# Editing an antibody Fv against a Brevundimonas oxidoreductase

The target is an oxidoreductase from Brevundimonas sp.

Target sequence: MGRYRLQLHDGPASPVVTETLDVSADGDALDLARIVLLSTSNYTHAEVYRGPALIGALERDSYSRS

Starting Fv, numbered sequentially along each chain: VH: QVQLQQSGAELMKPGASVKISCKATGYTYIVMYIEWVKQRPGHGLEWIGEILIFLGLPNYNEKFKGKATFTADTSSNTAYMQLSSLTSEDSAVYYCARQNSRNGDEVYYWGQGTSVTVSS VL: DIKMTQSPSSMYASLGERVTITCKASQDIDDELSWFQQKPGKSPKTLIYRASNLADGVPSRFSGSGSGQDYSLTISSLEYEDMGIYYCLQHFELPLTFGSGTKLEIK

The predicted pose of the binder on its target:
């Protein structure tokens, strides 16, 4: 069972919130991070780390994007 | 400020079950793991496991599988730990704890503890 | 599982003395280590987070250092209220594991 770090932020001026995700695989960490990001309107970006390694980065889809 | 309020002390008979609560107040959000920790006199601190309150997803220390069961009530932001088939070895102070990770601050905040005493 | 070897298990020190407590992890834990103080009858209190960061409200005589597998907690000048039991915790991976504790007493 791995302990991943989830970094959530909502633009360059916004503070980064760091959370943990306790899952068994990298793919599961990304799936859970996507659920978290989509479950709230507070953040637009998420990065997932295992130790110093970036596992992946997620961005909320926006209907206002051109 | 995160605060953790635990339920009161329990006096139990061997073979019974007990359920301890841990209510989180102050800043709350979707991702919140509540850690459960056992402390017997002279035995230090021992991690029992954790639960992600939002999804009710538990992770158990293998040593405590079958002894401890975690549940959560998302609407009240409360985690529960049930200890089954109590023996004298279950007599301990049980803590809940939560790591505050806002703005890179990773400080653990602890509940006040719940004493469980198992007597014949 | 990551084993945390904490030393010493107990110690006596004089007021004003510099005190150092160590924790060694069985593998690199990337500074995912916290130090706690527990006074008799009280719940643990965080002193240091991420190996070297002083928690709010903790006196500046406390400091944390180390990296990789080797970590230390230092009290620069011991005060009477510092008596208690000190624990380290690795939170790099599950299961979370504590050091066995260090009982600090004033002689």
């Amino acid at each position: 069972m791995g302990r991943y770090r989830l970094q959530l932020h909502d633009g360059p001026a916004s503070p980064v919130v760091t959370e943990t995700l306790d899952v068994s695989a990298d793919g599961d960490a990304l799936d859970l991070a996507r659920i978290v990001l989509l479950s709230t309107s507070n953040y637009t970006h998420a990065e997932v780390y295992r130790g110093p390694a970036l596992i992946g980065a997620l961005e909320r889809d926006s209907y206002s994007r051109s | 400020q995160v605060q953790l309020q635990q339920s009161g002390a329990e006096l139990m008979k061997p073979g019974a079950s007990v359920k301890i609560s841990c209510k989180a107040t102050g800043y709350t959000y979707i991702v919140m793991y509540i850690e459960w920790v056992k402390q017997r006199p002279g035995h230090g601190l021992e991690w029992i496991g954790e639960i992600l309150i939002f999804l009710g997803l538990p992770n158990y220390n293998e040593k405590f599988k079958g002894k401890a069961t975690f549940t959560a009530d998302t609407s009240s932001n409360t985690a529960y730990m049930q200890l089954s088939s109590l023996t004298s070895e279950d007599s301990a102070v049980y803590y809940c704890a939560r790591q505050n990770s806002r703005n890179g601050d990773e400080v653990y905040y602890w509940g006040q503890g719940t004493s469980v005493t198992v007597s014949s | 599982d990551i084993k945390m070897t904490q030393s010493p298990s107990s110690m006596y020190a004089s007021l004003g003395e510099r005190v150092t407590i160590t924790c060694k992890a069985s593998q690199d834990i990337d500074d995912e280590l916290s130090w706690f103080q527990q006074k008799p009858g009280k719940s643990p209190k965080t002193l240091i987070y991420r190996a070297s960061n002083l928690a709010d409200g903790v006196p500046s005589r406390f400091s944390g250092s180390g990296s990789g597998q080797d970590y230390s907690l230092t009290i620069s000048s011991l005060e009477y209220e510092d008596m208690g039991i000190y624990y380290c915790l690795q939170h790099f991976e599950l299961p979370l594991t504590f050091g066995s504790g260090t009982k600090l007493e004033i002689k």

Every effect described here comes from comparing models, so structures and outcomes alike are computed rather than measured.

## Heavy-chain E106G

What E106G does, basically, is reduce predicted binding. Heavy-chain E106, in CDR-H3, only grazes target R5, and the glycine variant cannot be placed on the target with confidence. Losing a negative charge near that arginine may matter, as may the flexibility glycine adds to a loop. The starting design remains the template.

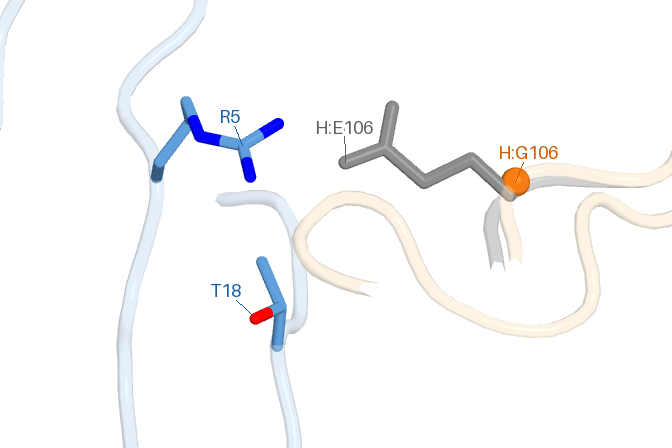
Heavy-chain E106G laid onto the earlier pose, with the old side chain gray, the new residue orange and target R5 and T18 blue. Each close-up shows one of several predicted models, with close polar atoms joined by dashes; the description keeps to bonds found in a majority of the models.

## Heavy-chain R98N

As for R98N, the binder ends up binding far better in the prediction. Heavy-chain R98, in CDR-H3, forms a salt bridge with target E19, while asparagine makes no lasting contact. Elsewhere, heavy-chain F54 gains packing against target I35, and the light-chain H91 backbone hydrogen-bonds to target R3. Heavy-chain E35 and Y108 lose their links to R3, and heavy-chain S101 its hydrogen bond to E19.

These contacts do not readily explain so large a gain. R98N enters the template.

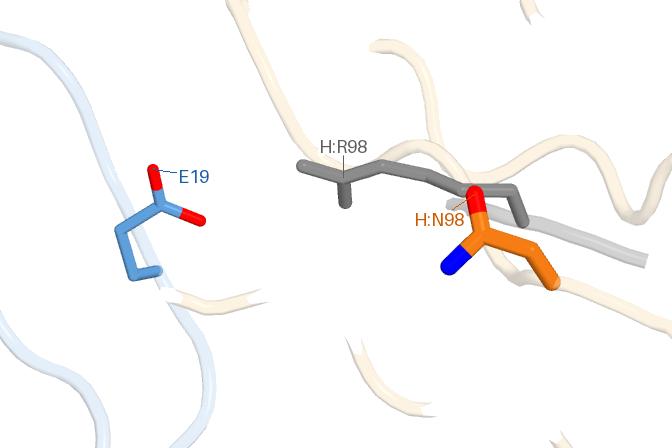
Heavy-chain R98N beside target E19.

## Light-chain D30Y

Modeling suggests that, upon D30Y, the binder gains affinity for the target. Light-chain D30, in CDR-L1, has no consistent partner, but tyrosine packs against target P52. Aromatic rings sit well against proline, which plausibly explains the gain.

Other contacts shift too. Heavy-chain Y33 picks up target T20 and heavy-chain E35 recovers its salt bridge with target R3, while heavy-chain L52 leaves target L32. D30Y is carried forward.

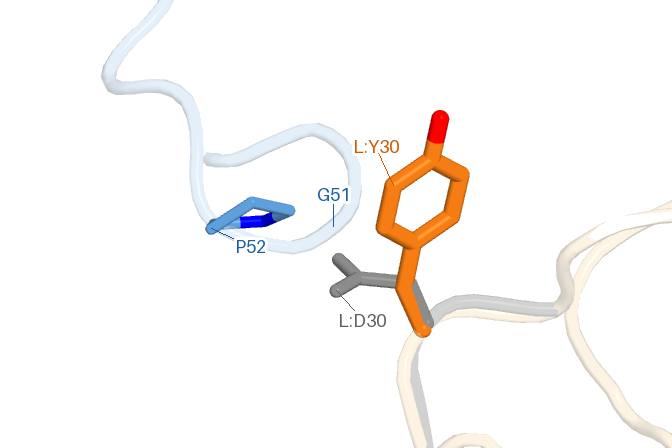
Light-chain D30Y with target G51 and P52, the old binder laid onto the new pose.

## Light-chain F92E

F92E is expected to weaken binding. Light-chain F92, in CDR-L3, packs against target R50, and its backbone hydrogen-bonds to both that residue and the backbone of target R3. Glutamate merely brushes R3.

An acid might seem a natural partner for these arginines, yet it forms no salt bridge. The ring probably offers a better surface for R50 and helps position the backbone. The template keeps F92.

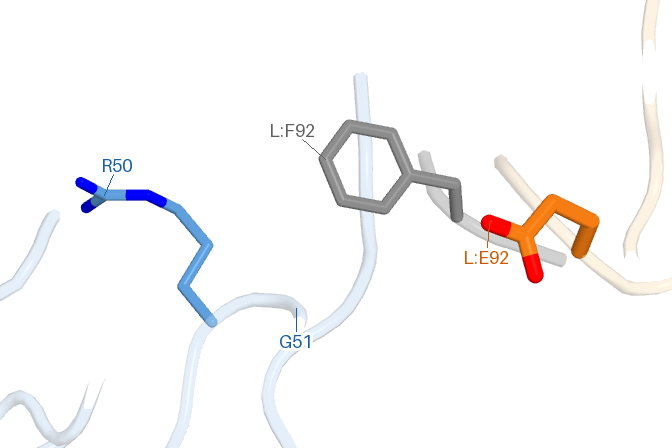
Light-chain F92E near target R50 and G51.

## Heavy-chain Y33I/Y108N

Relative to the template, Y33I/Y108N weakens the predicted association with the target. Heavy-chain Y33, in CDR-H1, lies along target strand residues T20, L21 and D22 and hydrogen-bonds to the D22 backbone. Isoleucine, shorter and nonpolar, retains only the packing on T20.

In CDR-H3, heavy-chain Y108 hydrogen-bonds to target R3, which asparagine fails to do. Either loss could be responsible, and both edits are dropped.

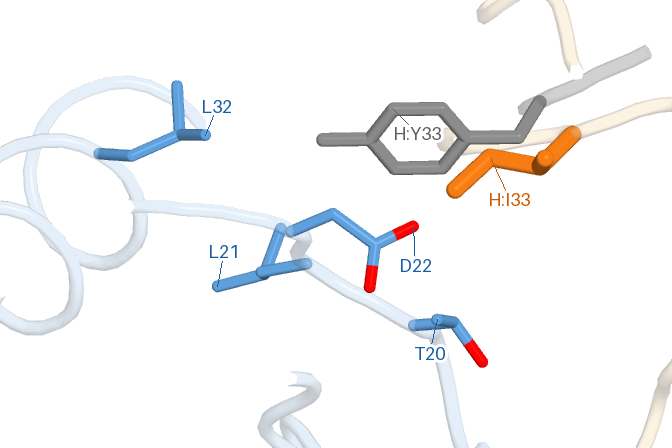
Heavy-chain Y33I with target T20, L21, D22 and L32.

## Heavy-chain I30F/N98R

The predicted verdict on I30F/N98R is a gain. Heavy-chain I30, in CDR-H1, packs against target V36, S39 and T40, whereas phenylalanine touches only T40. Returning arginine to heavy-chain position 98 restores the salt bridge with target E19. Heavy-chain E106 also gains a salt bridge with target R5, and heavy-chain F54 adds packing on target S39.

Neither edit can be credited alone. Since removing R98 was favorable earlier, its value may depend on the surrounding sequence. Both edits enter the template.

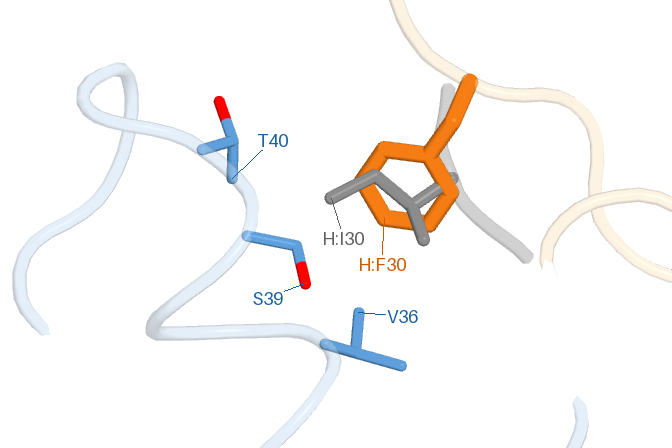
Heavy-chain I30F with target V36, S39 and T40.

## Heavy-chain Y29S

What Y29S does, basically, is leave predicted binding about as it was. Heavy-chain Y29, in CDR-H1, makes only glancing contact with target E19 and N42. Serine hydrogen-bonds to E19, but heavy-chain F54 loses target I35 and light-chain E32 loses its salt bridge with target R5. These changes may cancel out. The template keeps Y29, although its ring appears dispensable.

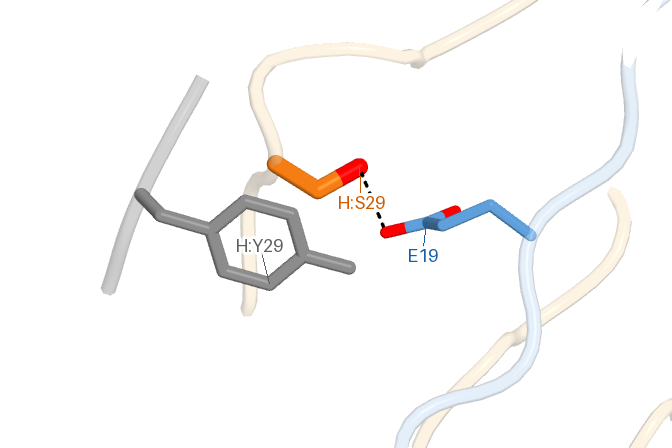
Heavy-chain Y29S beside target E19, the old binder laid onto the new pose.

## Heavy-chain Y29V/E50W

As for Y29V/E50W, the modeled binder ends up binding far worse. Valine at heavy-chain position 29 trades faint contact with target E19 and N42 for faint contact with target S39 and T40. Heavy-chain E50, in CDR-H2, forms a salt bridge with target R3 despite lying near the like-charged target D22. Tryptophan packs against D22 and hydrogen-bonds to it, but gives up the bridge.

That lost charge pair is the likelier cause, though the edits are not separated. Neither is kept.

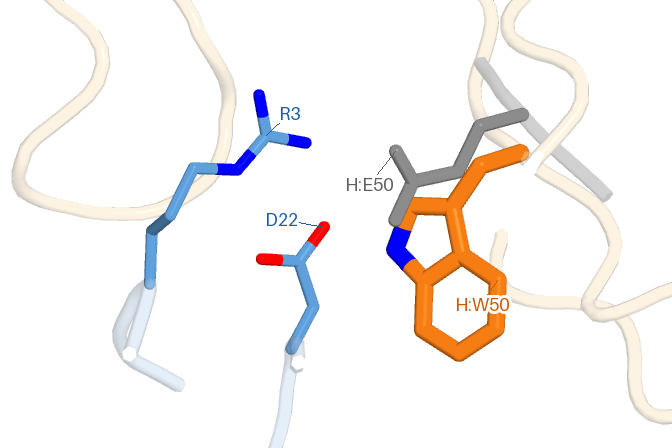
Heavy-chain E50W with target R3 and D22.

## Heavy-chain Y29K/light-chain E93W

Modeling suggests that, upon Y29K/E93W, the binder loses a great deal of affinity. Lysine at heavy-chain position 29 turns a marginal contact with target E19 into packing and a salt bridge. In CDR-L3, tryptophan packs against target M1 and G2, but the salt bridge from light-chain E93 to target R50 is gone. So is the backbone hydrogen bond from light-chain F92 to that arginine.

Releasing target R50 may cost more than the new contacts repay, though lysine could share the blame. The template is unchanged.

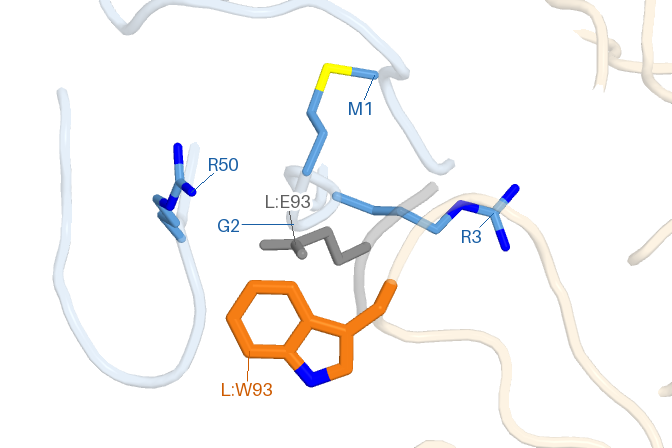
Light-chain E93W with target M1, G2, R3 and R50.

## Heavy-chain D105N

D105N is expected to leave binding roughly as is. Neither aspartate nor asparagine at this CDR-H3 position holds a contact with the target, so the charge probably matters little. Heavy-chain S101 gains a hydrogen bond to the target T18 backbone, while heavy-chain F54 loses target I35. The edit is not adopted.

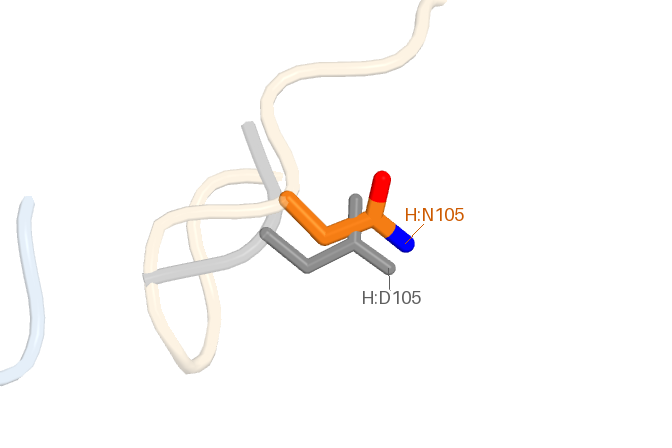
Heavy-chain D105N, with no target residue near enough to draw.

## Heavy-chain Q99L/light-chain Y30D

Relative to the template, Q99L/Y30D greatly weakens the predicted association. Heavy-chain Q99, in CDR-H3, skims target R3 and T20, and leucine skims only T20. Light-chain Y30 packs against target G51 and P52, which aspartate hardly reaches. Heavy-chain S101 also loses its backbone pairing with target T18.

The result agrees with the earlier gain from D30Y, although Q99L may add to the loss. Both edits are discarded.

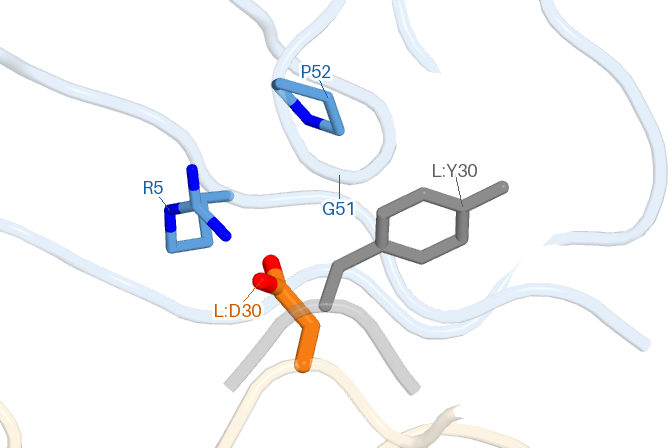
Light-chain Y30D with target R5, G51 and P52.

## Heavy-chain L52I

For L52I, the computed verdict is a loss. Heavy-chain L52, in CDR-H2, packs against L32 on the target helix. Isoleucine does not maintain this contact, and the backbone bond between heavy-chain S101 and target T18 disappears as well. The two side chains are isomers, but isoleucine branches closer to the backbone, so shape is the probable issue. L52 stays.

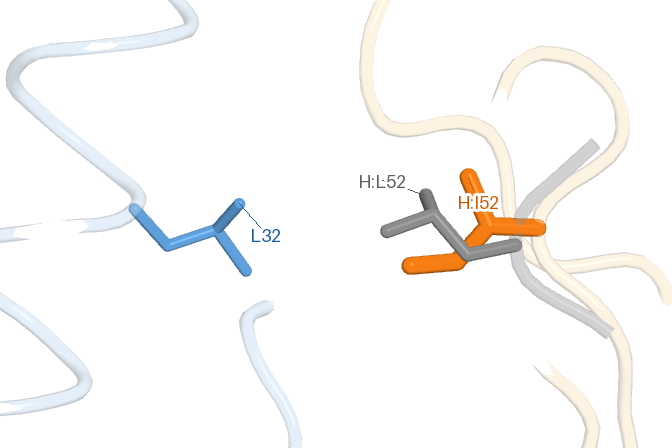
Heavy-chain L52I beside target L32.

## Heavy-chain E50R

What E50R does, basically, is sharply reduce predicted binding. Heavy-chain E50 pairs with target R3 while sitting close to target D22. Arginine could in principle complement D22, but it would also face the positive R3, and the variant yields no reliable pose. Together with the tryptophan variant, this suggests that satisfying R3 matters more than avoiding D22. The template keeps E50.

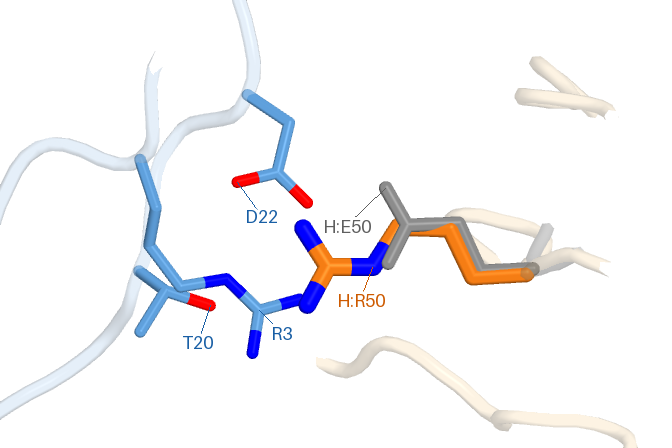
Heavy-chain E50R laid onto the earlier pose, with target R3, T20 and D22.

## Heavy-chain F54Y/light-chain L94I

As for F54Y/L94I, the binder ends up with weaker predicted binding. Heavy-chain F54, in CDR-H2, packs against target helix residues I35 and S39, and tyrosine retains only S39. At light-chain position 94 in CDR-L3, isoleucine matches leucine, pairing with the target M1 backbone and packing against target M1 and D22.

The added hydroxyl may suit the nonpolar I35 poorly, but that contact also vanishes in neutral variants, so the cause is uncertain. Neither edit is retained.

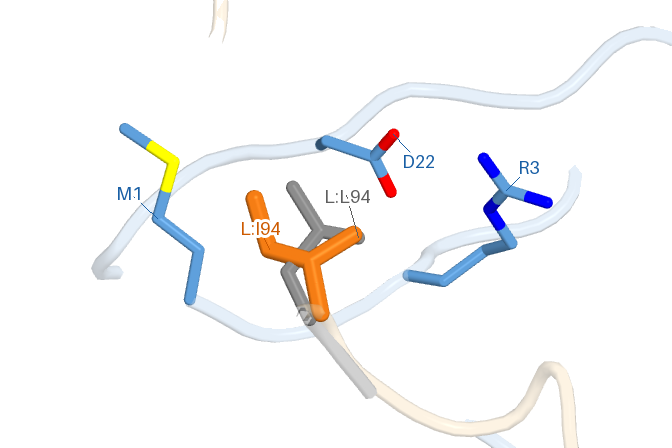
Light-chain L94I with target M1, R3 and D22.

## Heavy-chain Y33N/R98K

Modeling suggests that, upon Y33N/R98K, the binder roughly retains its affinity. Asparagine replaces the packing of heavy-chain Y33 along target T20 to D22 with hydrogen bonds to T20 and D22. Lysine preserves the salt bridge from heavy-chain position 98 to target E19, and heavy-chain N103 gains a backbone pairing with target V16. Polar contacts may therefore stand in for the ring, at least in this combination. The template stays as it is.

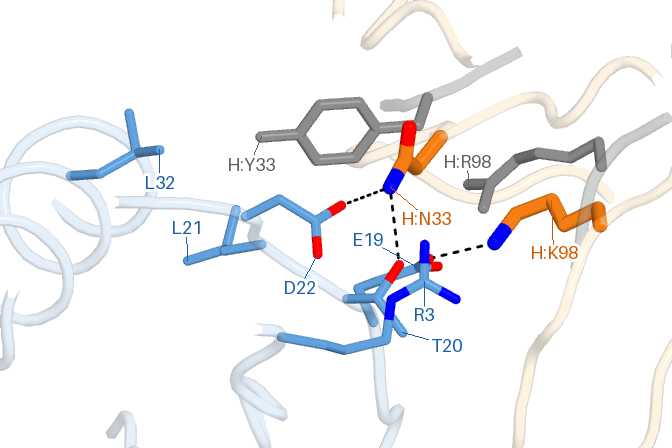
Heavy-chain Y33N/R98K with target R3, E19, T20, L21, D22 and L32.

## The resulting design

The best design carries heavy-chain I30F and light-chain D30Y, with heavy-chain position 98 back at arginine. It is predicted to bind far better than the start, and its modeled interface is moderately confident.

Final sequence: VH: QVQLQQSGAELMKPGASVKISCKATGYTYFVMYIEWVKQRPGHGLEWIGEILIFLGLPNYNEKFKGKATFTADTSSNTAYMQLSSLTSEDSAVYYCARQNSRNGDEVYYWGQGTSVTVSS VL: DIKMTQSPSSMYASLGERVTITCKASQDIYDELSWFQQKPGKSPKTLIYRASNLADGVPSRFSGSGSGQDYSLTISSLEYEDMGIYYCLQHFELPLTFGSGTKLEIK

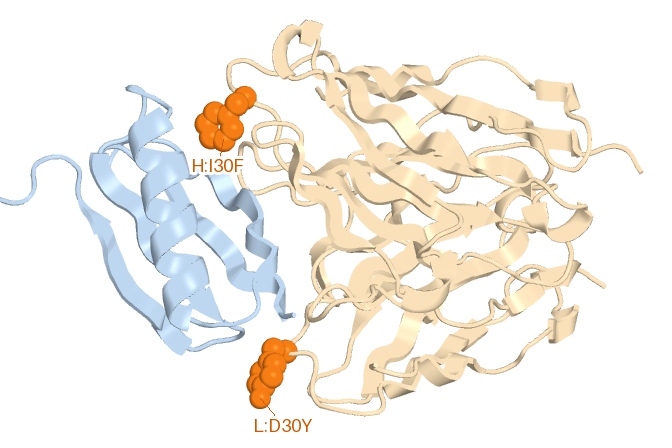
The final complex, with the target pale blue, the binder pale orange and the side chains that differ from the start as orange spheres.

## What this target wants from a binder

The predictions favor acids facing the target's arginines: heavy-chain E35 and E50 at R3, heavy-chain E106 and light-chain E32 at R5, and light-chain E93 at R50. Heavy-chain E50 has the clearest support, while the E35 and E32 bridges come and go. Target E19 accepts arginine or lysine at heavy-chain position 98, though that bridge is not always beneficial.

For packing, the models favor aromatic rings at light-chain Y30, against target G51 and P52, and at light-chain F92, against target R50. Along the target helix and the loop after it, they favor nonpolar side chains at heavy-chain L52, F54 and, less certainly, F30. Heavy-chain position 33 seems to suit a residue that can hydrogen-bond to the target strand around D22. Heavy-chain positions 29 and 105 tolerate serine and asparagine, respectively.

The predictions argue against reversing the charge at heavy-chain position 50, placing glycine at heavy-chain 106 or isoleucine at heavy-chain 52, and replacing the light-chain rings with acids. They also caution against trading an acid that pairs with a target arginine for a bulky tryptophan.